# A helical minibinder against a bacterial corrinoid adenosyltransferase

The target, corrinoid adenosyltransferase: MCETIIDLETETRNGLKIPKRPKVKHGAFQIYTGEGKGKSTASLGLMLRALGSGMHVYYMRMLKPRWKTGELKLCPEGFHPNLTFRNVPHYWALCVSKTIPEDVEAMKEKMKPEMEDFHQQVRSGKYDLIIADEINYCIHRELISLEKALEIVDDRPSHVELVFTGRHAKPELIEKADLVTEMRKVKHHFDQGIRARIGIEF

The starting binder, 84 residues long: MNVDVSKLSDDEAVELLRELIKRFNNGEETKEMHQTASDLYRKLLPKGLAAAEERMKANGASDKEIETYLDVVRYLGRLMFEDD

Folding the sequences together gives this model.
């Protein structure tokens, strides 16, 4: 072996110590939107930075099945004690049959209790950073009412950083945001025949 | 599972996709399974959208309702099988 002259338990750990929870006075409302790749990835990067800085984080993931993307193998079960990771149940079935349409209205009804729970998480004061992944699209297509979304934004405690991601962010939400970032599609590998890849798109 | 989906009937494609989703939900997944699921989705989606639109028109849905439904179905499929 390993002839280590430094005991990592006493000199350094295999990572930096996480500091105590910071006292945040002013959180911002941010939006990641646009047609380009990167919105969800950016929010996961912000989550990681916040956790590493001692912040308490609530990450709500919408519209995506539990088996999609590698972060679900880490985040829901013990990734970090300051992280609460919620994957909103996927109630929409893929309709590929000529005979049975799936029902967007049923999806709207199932979203209502999920949005009430999210509202309580936002107003709870327990978190420094709250991320709702894909919520912009949900509001755009009226799976979630714009009125409810605006109530949640308005009820945000002053210290809470709130981030909404997803394409087609509504102008009313943009007006309330302190920071809006648009991901633009400039060039995409799918146009070259390269398909989605485990660990990258999943 | 490295399958040439172009040779499957629509019914065979639907059943294979359902089986793959079942396996994914149970934690079974490989690169080849995801590629096959994406290929099946691309094969089935245009037919599913056309059938849904036809049914919605027959049931008196408005143009806006149809457009919303088709866009939601298309986007959710993209999120499940391709790229967000």
């Amino acid at each position: 072996m390993c002839e280590t002259i430094i005991d990592l338990e006493t000199e350094t750990r295999n990572g930096l110590k996480i500091p105590k929870r910071p006292k945040v006075k002013h959180g911002a409302f941010q939006i990641y939107t646009g047609e380009g790749k990167g919105k969800s990835t950016a929010s996961l990067g912000l989550m990681l930075r916040a956790l590493g800085s001692g912040m308490h984080v609530y990450y709500m993931r919408m519209l995506k099945p539990r088996w999609k993307t590698g972060e679900l193998k880490l985040c829901p079960e013990g990734f970090h004690p300051n992280l609460t990771f919620r994957n909103v149940p996927h109630y929409w079935a893929l309709c590929v049959s000529k005979t049975i349409p799936e029902d967007v209205e049923a999806m709207k009804e199932k979203m209502k209790p999920e949005m009430e729970d999210f509202h309580q998480q936002v107003r709870s004061g327990k978190y420094d950073l709250i991320i709702a992944d894909e919520i912009n699209y949900c509001i755009h297509r009226e799976l979630i009412s714009l009125e409810k979304a605006l109530e949640i934004v308005d009820d945000r405690p002053s210290h809470v950083e709130l981030v909404f991601t997803g394409r087609h962010a509504k102008p009313e939400l943009i007006e309330k945001a302190d920071l809006v970032t648009e991901m633009r599609k400039v060039k995409h590998h799918f146009d070259q025949g390269i398909r989605a890849r485990i660990g990258i798109e999943f | 599972m490295n399958v040439d989906v172009s040779k499957l009937s629509d019914d065979e494609a639907v059943e294979l996709l359902r089986e793959l989703i079942k396996r994914f939900n149970n934690g079974e997944e490989t690169k080849e399974m995801h590629q096959t699921a994406s290929d099946l989705y691309r094969k089935l989606l245009p037919k599913g959208l056309a059938a849904a639109e036809e049914r919605m028109k027959a049931n008196g849905a408005s143009d806006k309702e149809i457009e919303t439904y088709l866009d939601v179905v298309r986007y959710l499929g993209r999120l499940m099988f391709e790229d967000d």

The site combined a hydrophobic surface, including target L63, W67, W92, L94 and M107, with charged residues such as K64, E134, R141 and R195. The binder's third helix supplied much of the contact, joined by its first two helices and its tail. Every structure and binding outcome described here came from computational prediction, not measurement. Each mutant was made from, and compared with, the best design so far, called the incumbent.

## The third helix and its neighbours

The first mutant carried T68E, at a third-helix threonine that grazed target R141. Predicted binding was greatly reduced, and the binder could not be placed reliably. Glutamate might have seemed a natural partner for arginine, and the slight original contact did not explain the loss.

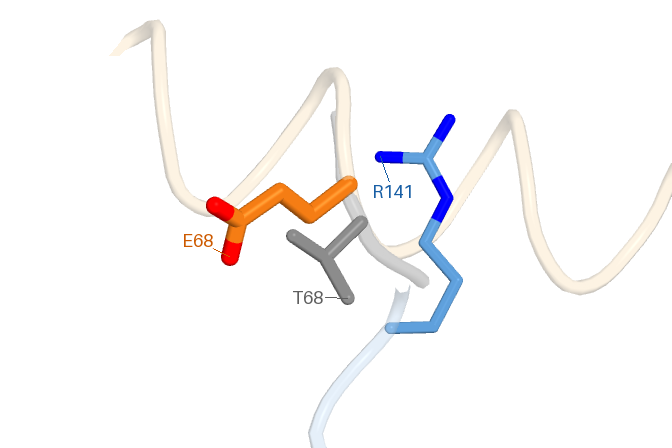
Binder T68E beside target R141, with the old side chain in gray, the new one in orange and the target in blue. Throughout, dashed lines are the polar contacts of just the one model drawn; the discussion ignores those that don't recur across predictions.

R55V was paired with L76F. In the second helix, R55 had hydrogen-bonded to the target's S97 backbone and rested on K98, while binder L76 lay against target L63, W92 and M107. The pair was predicted to be damaging. No dependable pose emerged; crowding by the phenyl ring or loss of the arginine's contacts could have been responsible.

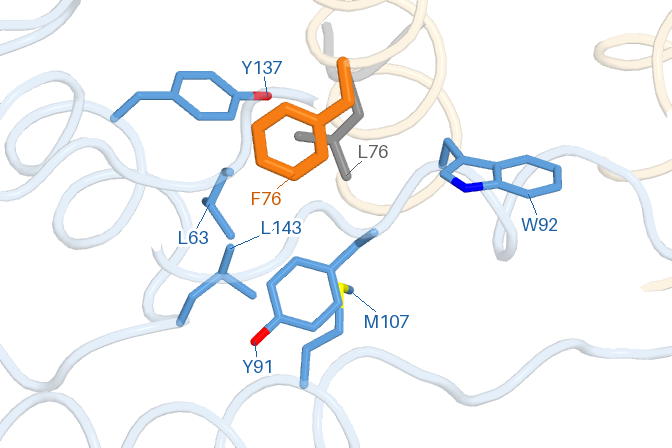
Binder L76F among target L63, W92, M107 and neighbours.

R55M and L76W replaced the same two residues, with the same contacts at stake. Predicted binding was sharply reduced, again with an uncertain pose. The heavier penalty with the larger ring suggested limited room at position 76, although position 55 differed too.

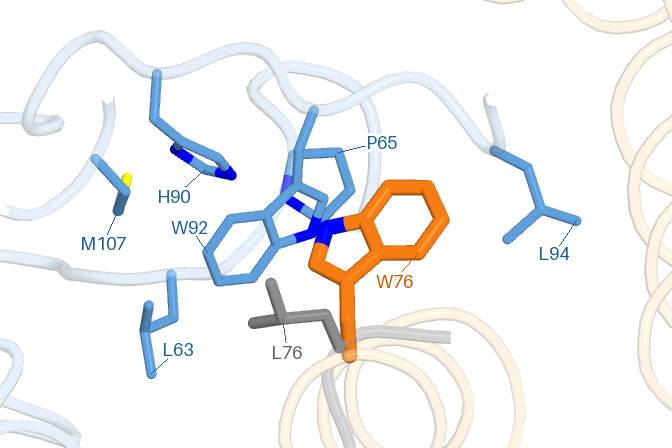
Binder L76W among target L63, P65, H90, W92, L94 and M107.

E67D and V72I came next. Binder E67 had only brushed target R141, whereas V72 lay against it and made a backbone hydrogen bond to target Y137. Predicted binding improved, and this mutant became the incumbent. D67 made no lasting contact, but I72 reached target V104, M107, R141 and L143. Its extra carbon plausibly filled a hydrophobic recess, though neither substitution was tested alone.

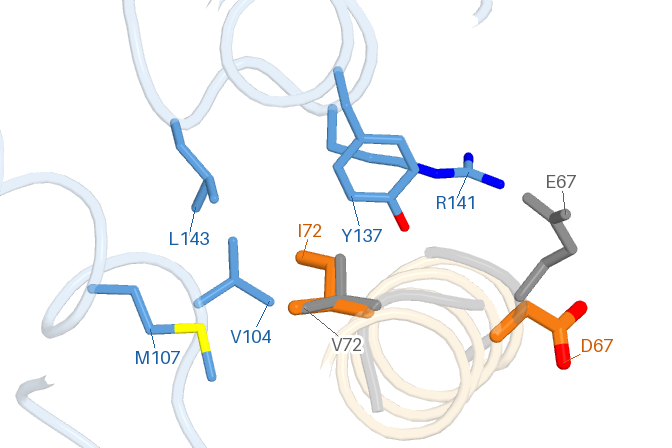
Binder V72I and E67D with target V104, M107, Y137, R141 and L143.

Y75Q and L79D altered successive helical turns. Y75 had hydrogen-bonded to target E134 and leaned on Y137 and R167. Binder L79 had contacted target L63, K64 and E134, with its backbone bonded to K68. The combination was predicted to be severely damaging and gave no reliable pose. Probably it both removed packing surface and brought a negative charge too near target E134.

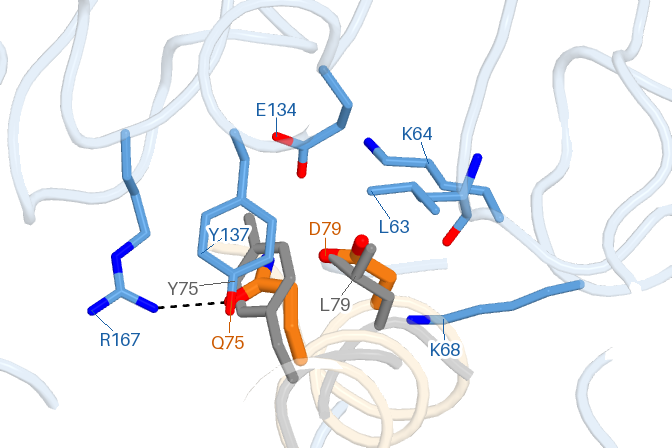
Binder L79D and Y75Q with target L63, K64, K68, E134, Y137 and R167.

Another mutant combined L79M, at that same leucine, with Y41S, at a second-helix tyrosine that skimmed target L94 and C95. Predicted binding was reduced. M79 kept the leucine's partners and S41 had no stable ones, so the contacts offered little explanation. Methionine's flexibility or the missing tyrosine ring may have carried a cost.

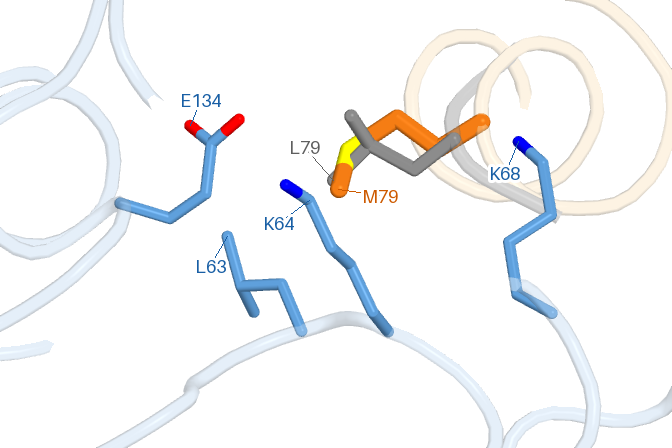
Binder L79M beside target L63, K64, K68 and E134.

D39N accompanied M80D. Second-helix D39 had formed a salt bridge with target R195, and third-helix M80 had nestled against target P65, W67 and H90. A large reduction in predicted binding followed, leaving the pose unresolved. Stripping water from a carboxylate among those rings was the likelier cause, though the salt bridge was also removed.

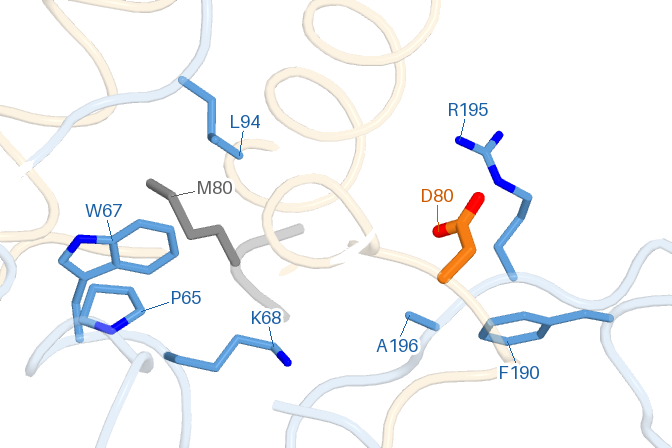
Binder M80D, laid onto the earlier design's pose, with target P65, W67, L94 and neighbours.

## The first helix at target W67

F24W enlarged a first-helix ring that rested on target W67. The substitution was predicted to be damaging. W24 still met W67, but binder H34 lost its contact there, and binder D84 lost its salt bridge to target K64. The bulkier indole may have disturbed the packing around it.

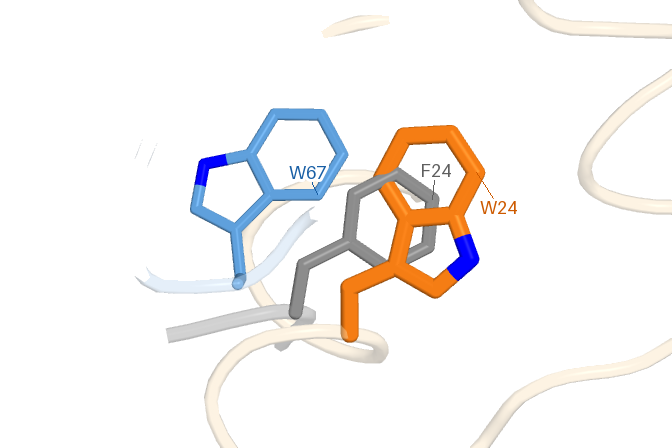
Binder F24W against target W67.

At the adjacent position, N25M replaced an asparagine in marginal contact with target W67. Predicted binding was essentially unchanged, and the incumbent stayed. M25 settled against W67, but binder H34 lost that contact and binder D84 approached the like-charged target E134. Gains and losses apparently cancelled.

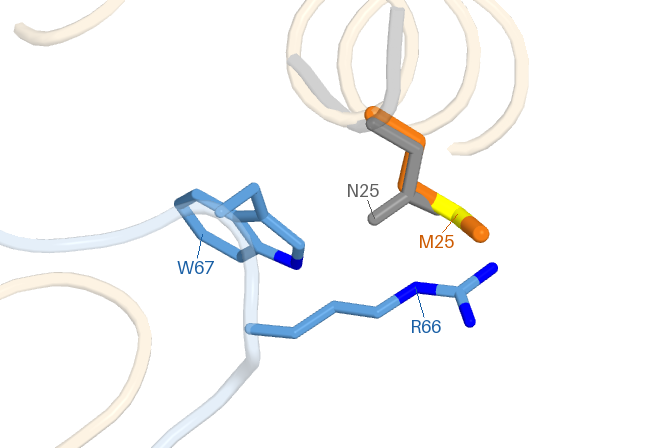
Binder N25M near target R66 and W67.

N25E altered that asparagine again, together with L79E at the leucine lying on target L63, K64 and E134. This reduced predicted binding. E25 met target R66, while E79 kept its backbone hydrogen bond but traded packing for a probably repulsive approach to target E134. Binder Y69, F81 and D84 also lost interactions with target M107, W67 and K64, respectively.

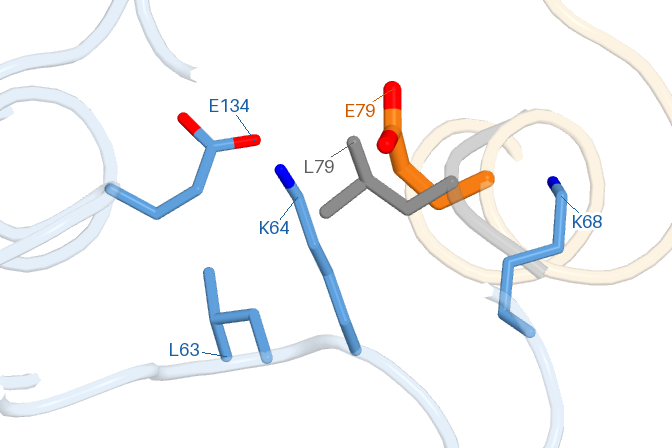
Binder L79E beside target L63, K64, K68 and E134.

## The tail and the second helix

D83M changed a tail aspartate that hydrogen-bonded to target H188 and touched F190. It was predicted to be tolerated, but was not carried forward. M83 lay against target E201 and F202, and the backbone of binder M80 bonded to target K68, while binder D84 lost its salt bridge. New packing may have offset the lost polar contacts.

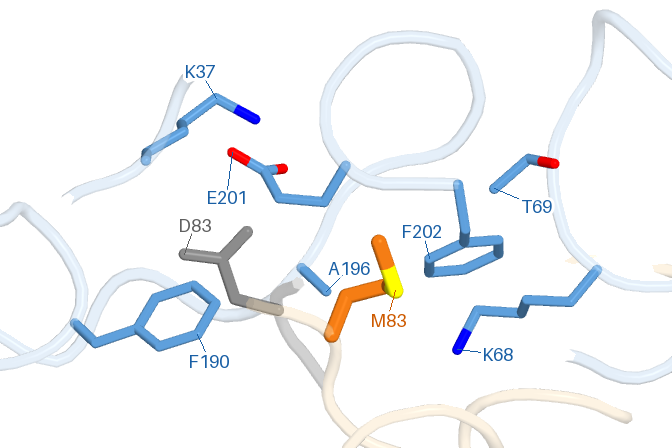
Binder D83M with target K37, F190, E201, F202 and neighbours.

D39Q replaced the second-helix aspartate paired with target R195. Predicted binding stayed about the same, and the incumbent was kept. Q39 found no steady partner and the D84 salt bridge disappeared, but binder N25, M80 and F81 gained interactions with target W67, K68 and W92, respectively. The bridge to R195 thus seemed dispensable, as ion pairs exposed to water often are.

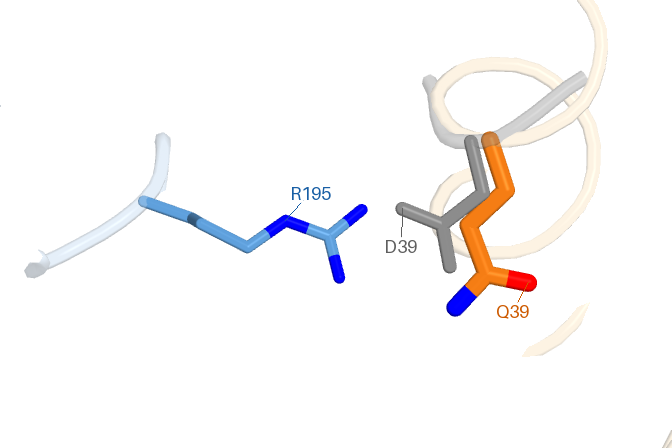
Binder D39Q beside target R195.

F24W was then combined with D83K, altering the ring on target W67 and the aspartate by target H188 and F190. Predicted binding was strongly reduced. W24 and K83 still touched W67 and F190, but binder H34 and F81 parted from target W67, and binder L79 lost its backbone bond to target K68. Since F24W alone cost less, the lysine probably added harm, perhaps through repulsion from target K37 and R167.

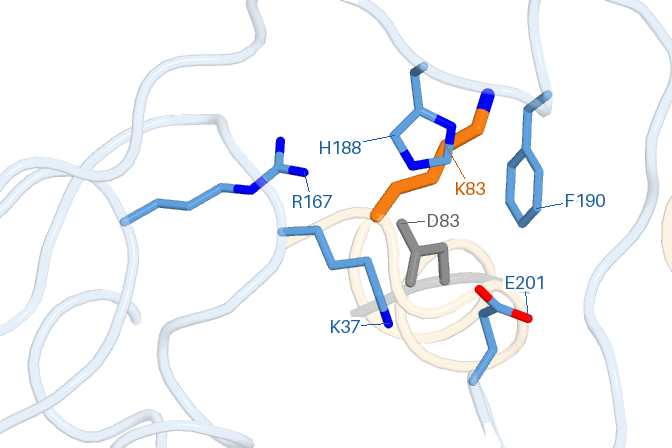
Binder D83K with target K37, R167, H188, F190 and E201.

Early in the second helix, K31Q replaced a lysine that scarcely reached target I198. The substitution was predicted to be advantageous and joined E67D and V72I in the incumbent. Q31 hydrogen-bonded to the target backbone at A196 and I198 and rested against R197. A neutral amide, able both to donate and to accept hydrogen bonds, likely suited this arginine-bearing loop better than a positive charge.

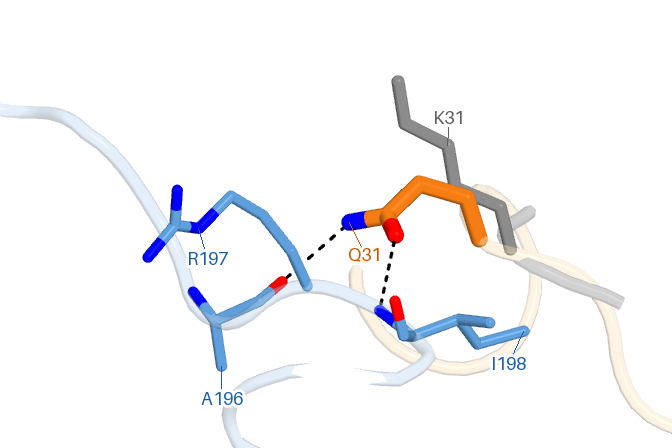
Binder K31Q beside target A196, R197 and I198.

## Around target W92, V104 and R141

R18Y and L76T were made together. First-helix R18 had lightly touched target S97, and L76 in the incumbent lay against target L63. Predicted binding was improved, and both substitutions were carried forward. Y18 rested on target K98, while T76 kept the L63 contact and hydrogen-bonded to the target's W92 backbone. A small side chain with a satisfied hydroxyl may have fitted where aromatic rings had not, but the gain could not be divided between the two substitutions.

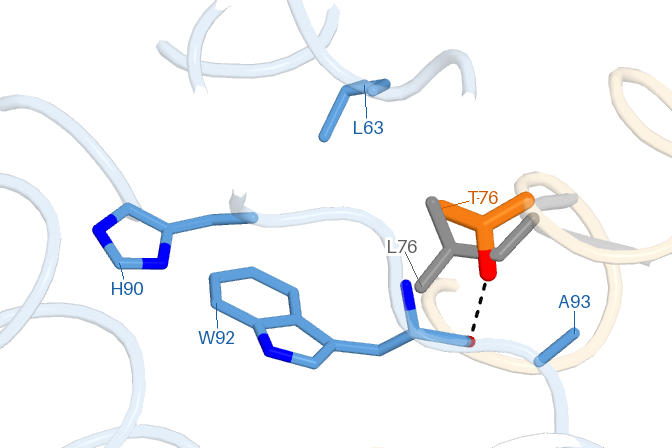
Binder L76T among target L63, H90, W92 and A93.

I21V was paired with Y69Q. First-helix I21 had contacted target W67 and V96; third-helix Y69 had bonded to the target's P101 backbone and covered E102, D103, V104 and M107. The result was reduced predicted binding. V21 touched target W67 and L94, and Q69 bonded to the target backbone at E102 and V104 but packed only against V104. Those bonds apparently did not repay the surface lost from the two side chains.

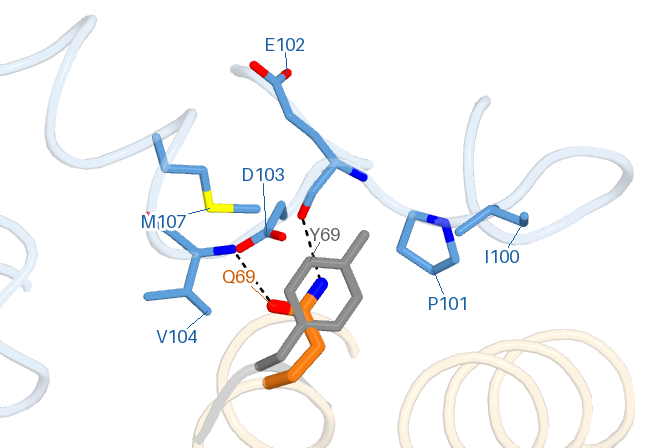
Binder Y69Q with target I100, P101, E102, D103, V104 and M107.

R55K came with D71N. By now R55 had no stable target partner, whereas third-helix D71 hydrogen-bonded to target Y137 and formed a salt bridge with R141. The pair was predicted to be tolerated, and the incumbent remained. K55 was likewise unengaged, while N71 kept the backbone bond to Y137 and the packing against R141. The carboxylate's own interactions seemed to add little.

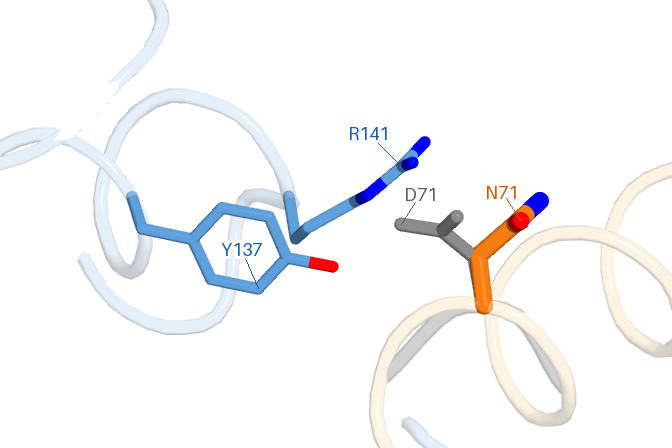
Binder D71N beside target Y137 and R141.

## The interface as a whole

The best design carried R18Y, K31Q, E67D, V72I and L76T, and its predicted binding was greatly improved over the start, with a confidently modelled interface.

Its sequence was: MNVDVSKLSDDEAVELLYELIKRFNNGEETQEMHQTASDLYRKLLPKGLAAAEERMKANGASDKEIDTYLDIVRYTGRLMFEDD

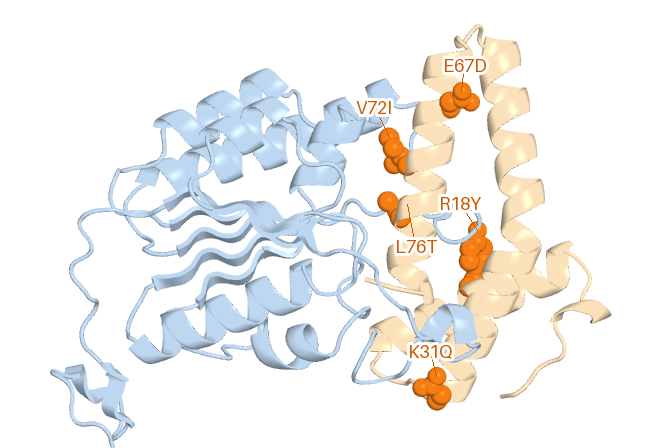
The final complex, with the target in pale blue, the binder in pale orange and side chains that differ from the start as orange spheres.

The predictions favored a closely fitted, largely hydrophobic third helix on the binder: tyrosines at 69 and 75, isoleucine at 72, leucine at 79 and methionine at 80. Much of this evidence came from paired substitutions, so individual contributions remained inferences. Binder I21, F24, H34 and F81 gathered around target W67, and binder Y18 extended the contact to target K98.

Among polar groups, the predictions favored neutral side chains that reached the target backbone while retaining packing, as glutamine at 31 and threonine at 76 did. The binder's negative charges at 39, 71 and 83 each appeared replaceable by a neutral residue. The predictions disfavored glutamate at 68, acidic residues at 79 or 80, aromatic bulk at 76, tryptophan at 24 and probably lysine at 83.